Side-chain replacements in a minibinder against a class I SAM-dependent methyltransferase

The target was a class I SAM-dependent methyltransferase from Eubacteriaceae.

Target sequence: MNHCQSTKEYFNSIANKWDTMCHHDSEKISAILTLANIKKDSRVLDIATGTGVLIPHLLKTEPTEVKAIDLSELMIAQAQKNHDDNQVRFQVANFYEFDQTGFDFAIAYSAYPHFWDKEGFVRHLAESLNSQGRFMIAHSESKETINGRHSGDQVRKVSASLKDAMTESNYFKAAFDIDILVDTDEMYIISGKKK

Starting binder sequence: MKLETAEDVDRAMRFLEFLLKMGPKTVKLVKFPELAKMSKSELIKEAKKVIAIVEKDPSKYTDSQLKFAKVLKAVVKKKEQ

All structures and binding outcomes described here were predicted by computation, and none was measured.

1. The replacement F15->G was made in the binder's first helix, where the phenylalanine had rested against target L35 and I180. Predicted affinity decreased, and the starting sequence remained the working design. The glycine made no lasting contact with the target. Binder F18 reached target V182 and binder T26 formed a backbone hydrogen bond with target D183, but these gains apparently did not offset the lost hydrophobic packing.

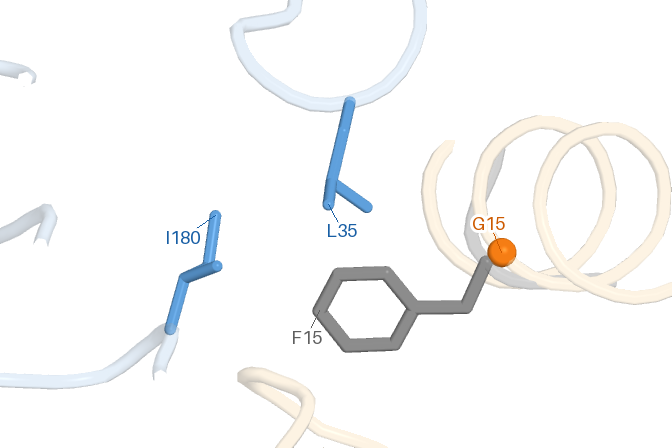
F15->G beside target L35 and I180, with the old side chain in gray, the new residue in orange and target residues in blue. Each close-up shows one of several predicted models, with close polar atoms joined by dashes; only those that persist from model to model count as bonds in the text.

2. In the same helix, D10->Y replaced an aspartate that had a hydrogen bond to target N37 and a salt bridge with target K39. The change was predicted to be severely damaging and was dropped. Tyrosine kept neither interaction, suggesting that this target loop was better matched by a short, negatively charged side chain.

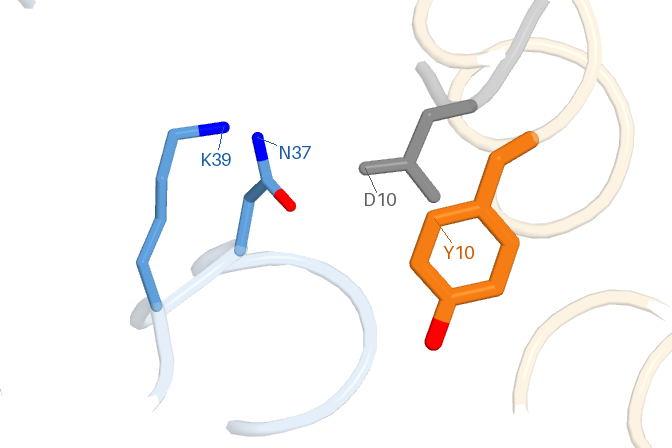
D10->Y with target N37 and K39.

3. Binder F18, also in the first helix, lay against target A31, L35 and M187 before the replacement F18->L. This design greatly underperformed the working design in silico. Leucine retained L35 and M187, but both it and binder M22 lost A31, and binder E7 and D10 lost their salt bridges to target K39. The smaller side chain probably filled the hydrophobic patch poorly and altered the seating of the helix.

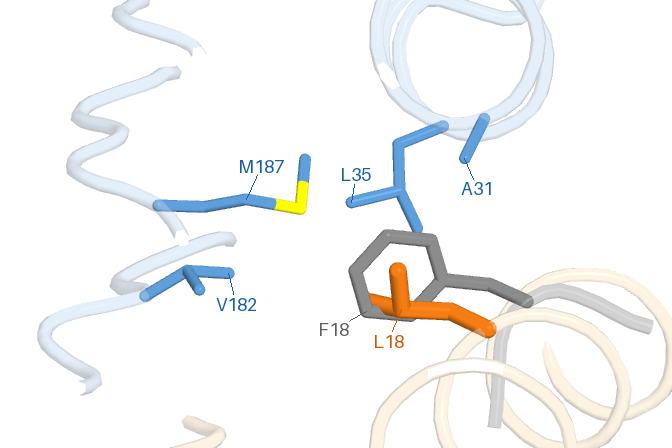
F18->L among target A31, L35, V182 and M187.

4. R14->G removed a first-helix side chain that had contacted target T34 and N37 and hydrogen-bonded to the latter. It was predicted to diminish binding and was not kept. Glycine only grazed target T34 and L35, and binder D10 lost its hydrogen bond to N37, although binder R11 and T26 gained contacts. Lost bonding to N37 and glycine's low helix propensity were both plausible causes.

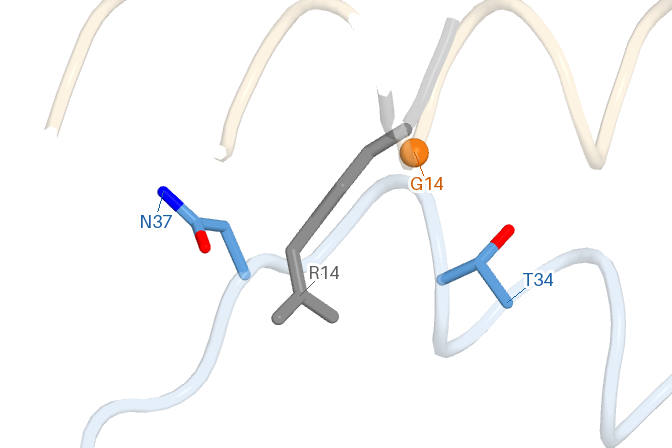
R14->G next to target T34 and N37.

5. R11->E and R14->H were introduced together in the first helix. Binder R11 had formed a salt bridge with target D179 while lying near the like-charged target R134, and binder R14 had engaged target T34 and N37. Predicted affinity increased, and this became the working design. Histidine preserved the packing and hydrogen bond of R14, glutamate only brushed N37, and binder L29 gained contact with target I180. Relief of repulsion from R134 may have helped, but neither replacement was tested alone.

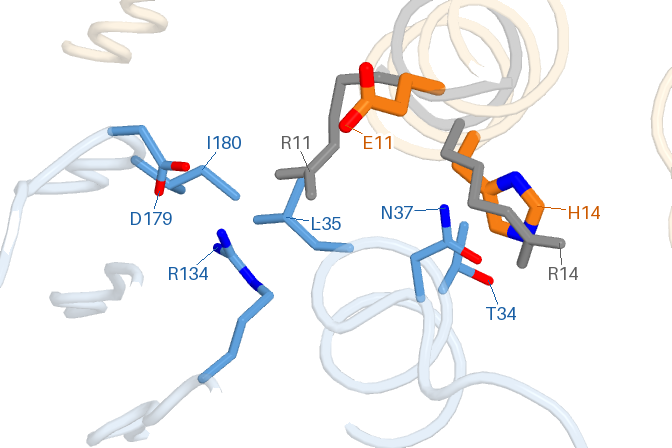
R11->E and R14->H with target T34, L35, N37, R134, D179 and I180.

6. On the binder's strand, K28->R exchanged a lysine that lay against target M166 and L181 and shared a backbone hydrogen bond with L181. Predicted affinity was essentially unchanged, so lysine stayed. Arginine reproduced the same contacts, as might be expected of another long, basic side chain.

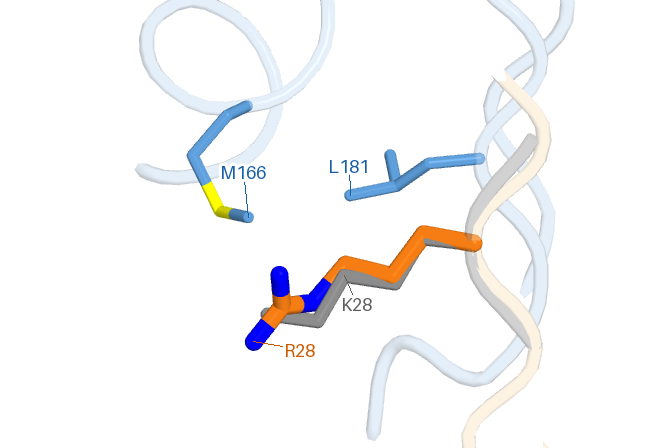
K28->R alongside target M166 and L181.

7. V30->K altered the loop just past the strand, where valine had touched target D179 and bonded to it backbone to backbone. The replacement was predicted to boost binding and was carried forward. Lysine kept both interactions, while binder F15 lost contact with target I180 and binder K25 lost its salt bridge to target D185. The contacts did not explain the gain, though a longer side chain with a polar end may have suited this acidic edge.

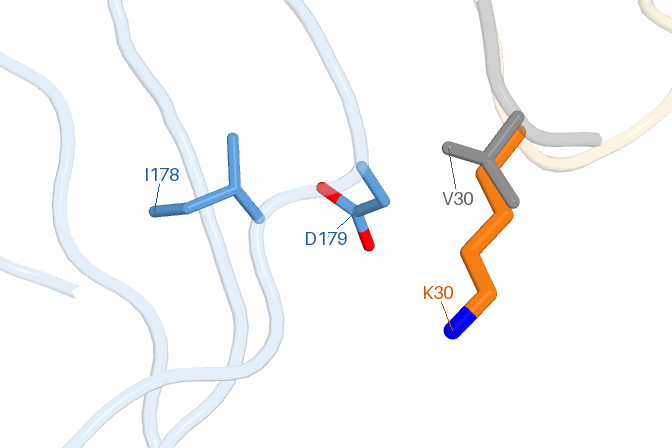
V30->K near target I178 and D179.

8. The next design combined E11->L and F18->D in the first helix. Binder E11 had made only glancing contact with target N37, whereas binder F18 had covered target A31, L35, V182 and M187. Predicted affinity decreased sharply, and the pair was discarded. The binder could not be placed on the target with confidence, so no new contacts could be assigned. A charge facing hydrophobic residues was a likely cause, although the effects of the two replacements were not separated.

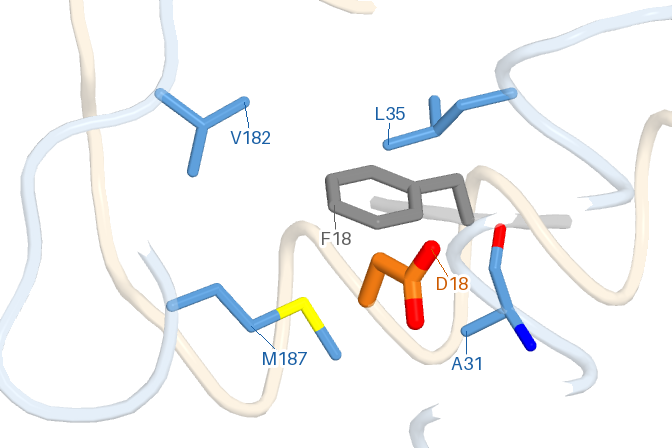
F18->D with target A31, L35, V182 and M187.

9. In the loop leading into the strand, T26->G replaced a threonine that leaned on target D183 and shared a backbone hydrogen bond with it. The design outperformed the working design in silico and took its place. Glycine kept the hydrogen bond without the packing, and binder F15 regained target I180. Greater backbone freedom may have let the helix and strand settle more comfortably together.

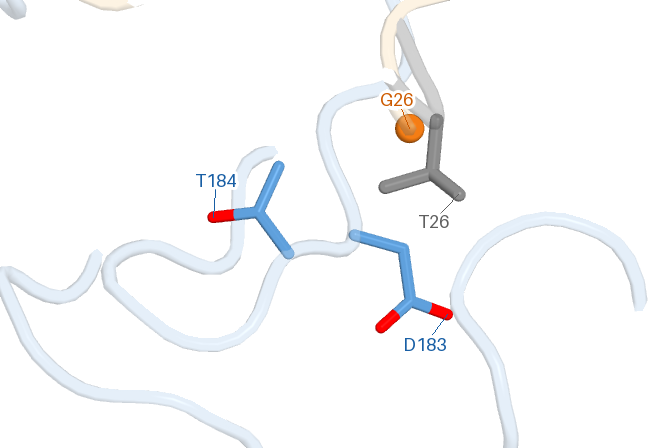
T26->G beside target D183 and T184.

10. K30->Y returned to the binder loop position that contacted target D179 and bonded to its backbone. It was predicted to be tolerated, with no clear gain, and lysine was retained. Tyrosine held both interactions and also reached target L181. Its parity with lysine suggested that a positive charge was not required here.

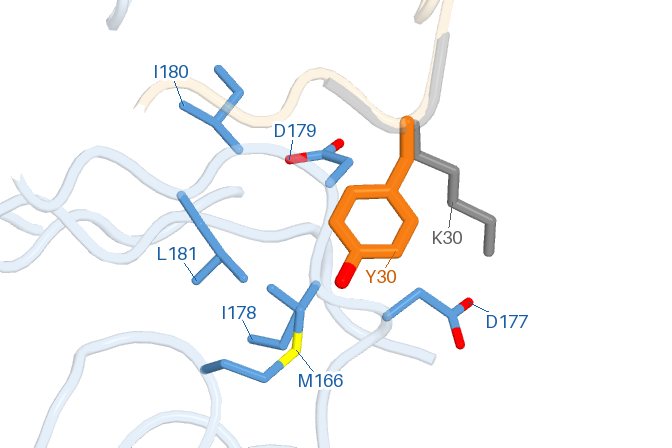
K30->Y with target M166 and the stretch from D177 to L181.

11. G26->I and V27->E changed adjacent residues at the start of the binder's strand. The glycine had bonded to the backbone of target D183, and the valine had rested on target V182. Together they were predicted to be damaging, and neither was kept. Isoleucine lost the D183 bond, while glutamate paired with the backbone of target L181 and lay near the like-charged D183. Binder F15, F18 and K28 lost contact with target I180, V182 and M166, respectively. The strand appeared to have slipped in register, for which either replacement could have been responsible.

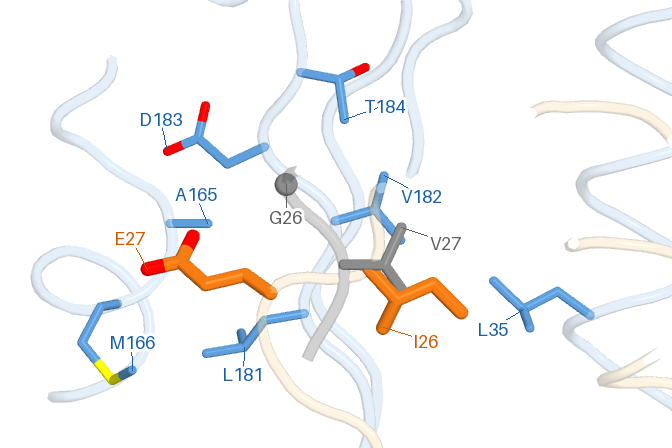
G26->I and V27->E with target residues including M166, L181, V182 and D183.

12. Binder H14 touched target T34 and N37 from the first helix, with a hydrogen bond to N37, before the replacement H14->L. The design underperformed in silico, so histidine remained. Leucine packed against target T34, L35 and N37, but its side chain could not form the hydrogen bond, and binder D10 also lost its bond to N37. As with glycine, the result pointed to the value of polar contacts at this site.

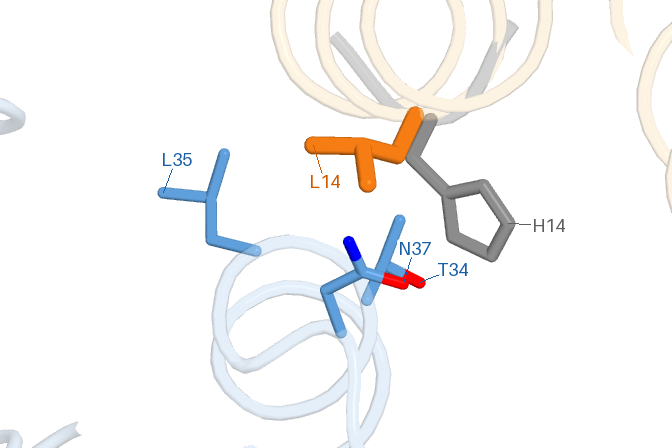
H14->L against target T34, L35 and N37.

13. Toward the end of the first helix, K21->N replaced a lysine that only skimmed target E27. Predicted binding stayed about level, and the working design stood. Asparagine found no consistent partner on the target, which suggested a peripheral position with little to lose.

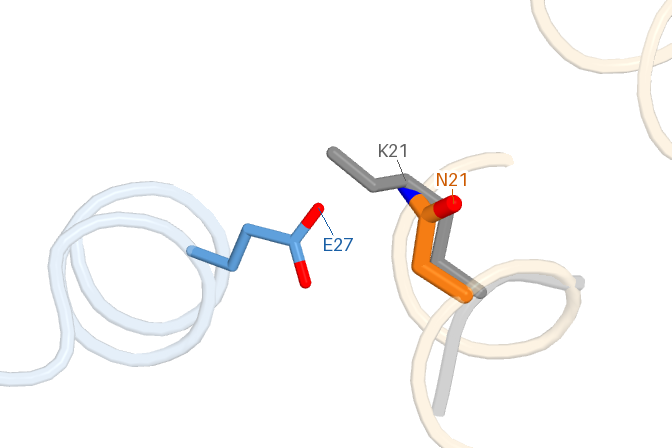
K21->N near target E27.

14. F15->W in the first helix was paired with K30->R in the loop after the strand. The phenylalanine had spanned target L35 and I180, and the lysine had engaged target D179. This combination was predicted to diminish binding greatly and was set aside. Tryptophan kept L35 but lost I180, whereas arginine preserved the contacts of lysine. The larger ring may have fitted poorly, though this design alone could not establish that.

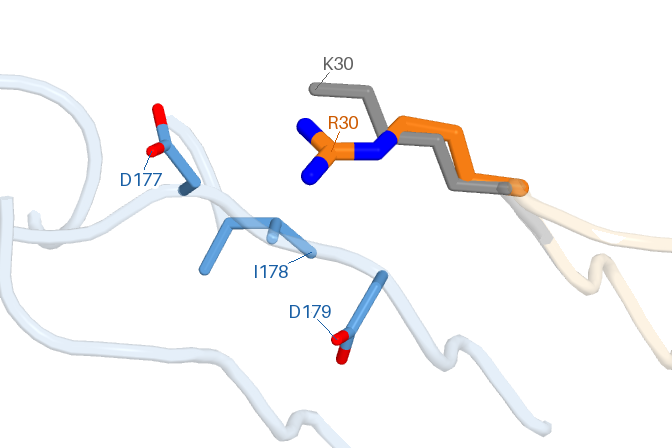
K30->R with target D177, I178 and D179.

15. K30->R was then made alone, again replacing the lysine that lay against target D179. It was predicted to be neutral and was not adopted. Arginine kept the D179 interactions and added contact with target D177 and a hydrogen bond to the backbone of target I178, without evident benefit. This implicated F15->W as the main source of the preceding loss.

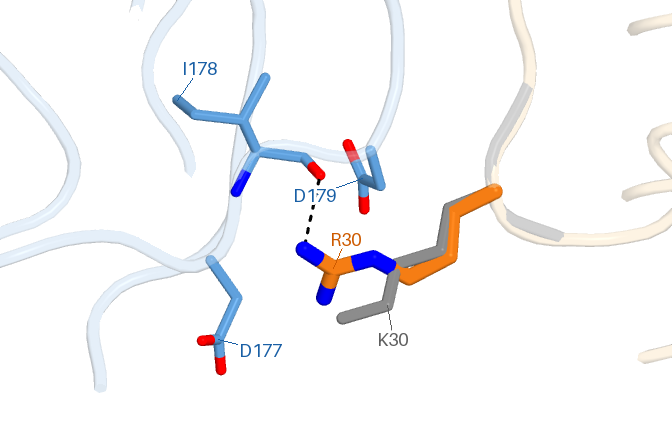
K30->R beside target D177, I178 and D179.

16. Another design joined F15->H to K30->Y, changing the binder's helix contact with target L35 and I180 and its loop contact with target D179. It performed about as well as the working design in silico, and neither replacement was carried forward. Histidine touched L35 and I180 only lightly, tyrosine kept the backbone bond and lay along target I178, D179 and L181, and binder F68 lost target T34. A modest ring may have sufficed at position 15, or the tyrosine may have compensated.

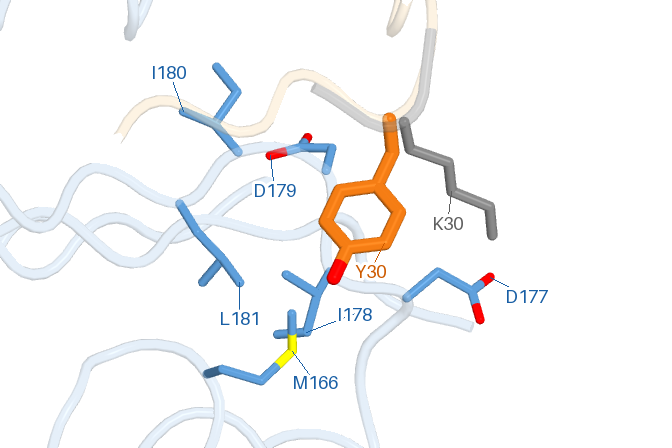
K30->Y with target residues including I178, D179 and L181.

17. Early in the first helix, E7->I replaced a glutamate that formed a salt bridge with target K39. The replacement was predicted to be tolerated but not advantageous, and glutamate stayed. Isoleucine made no persistent target contact. The bridge was perhaps dispensable because binder D10 still paired with the same lysine.

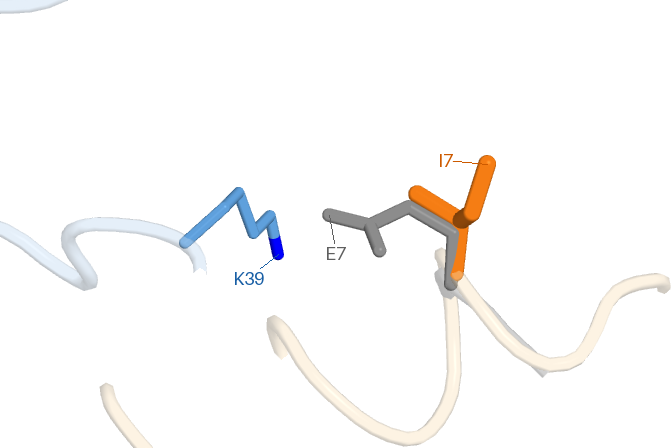
E7->I next to target K39.

18. K25->R changed a residue in the loop before the strand that had only marginal contact with target T184. Predicted affinity scarcely moved, and lysine was kept. Arginine touched T184 just as lightly, so exchanging one basic side chain for another probably altered little.

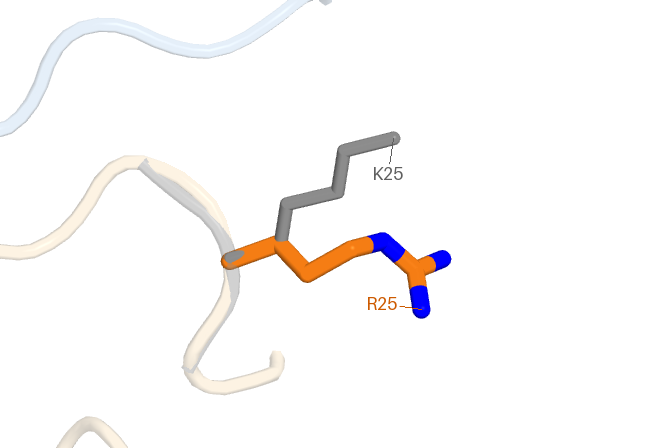
K25->R, with no target residue close enough to be drawn.

The best design overall was design 9, which carried R11->E, R14->H, T26->G and V30->K. It far outperformed the starting design in silico, and its interface was predicted with confidence.

Final binder sequence: MKLETAEDVDEAMHFLEFLLKMGPKGVKLKKFPELAKMSKSELIKEAKKVIAIVEKDPSKYTDSQLKFAKVLKAVVKKKEQ

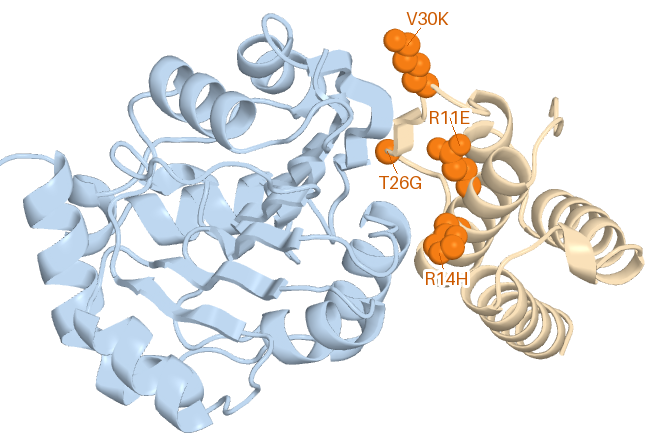
The final complex, with the target in pale blue, the binder in pale orange and side chains that differ from the start as orange spheres.

Taken together, the predictions favored a binder helix that covered the hydrophobic surface of target A31, L35, I180, V182 and M187 with F15, F18 and M22. Position 18 was best served by phenylalanine, and even leucine was a poor substitute. Position 15 favored a medium-sized ring, with histidine tolerated alongside Y30, but neither glycine nor, by inference, tryptophan. Beside this patch, the predictions favored aspartate at binder position 10 for target N37 and K39, and a hydrogen-bonding side chain at position 14 for N37. Binder E11 and H14 were preferred as a pair to the original arginines.

The predictions also favored a binder strand and flanking loops held in register, with the backbones of G26, K28 and K30 bonded to target D183, L181 and D179, and with binder V27 and L29 against target V182 and I180. Glycine was preferred at position 26, while isoleucine there combined with glutamate at position 27 was disfavored. At position 30, lysine was preferred to valine, and arginine or tyrosine served about as well. Binder positions 7, 21, 25 and 28 accepted the replacements tried without a clear change in predicted affinity.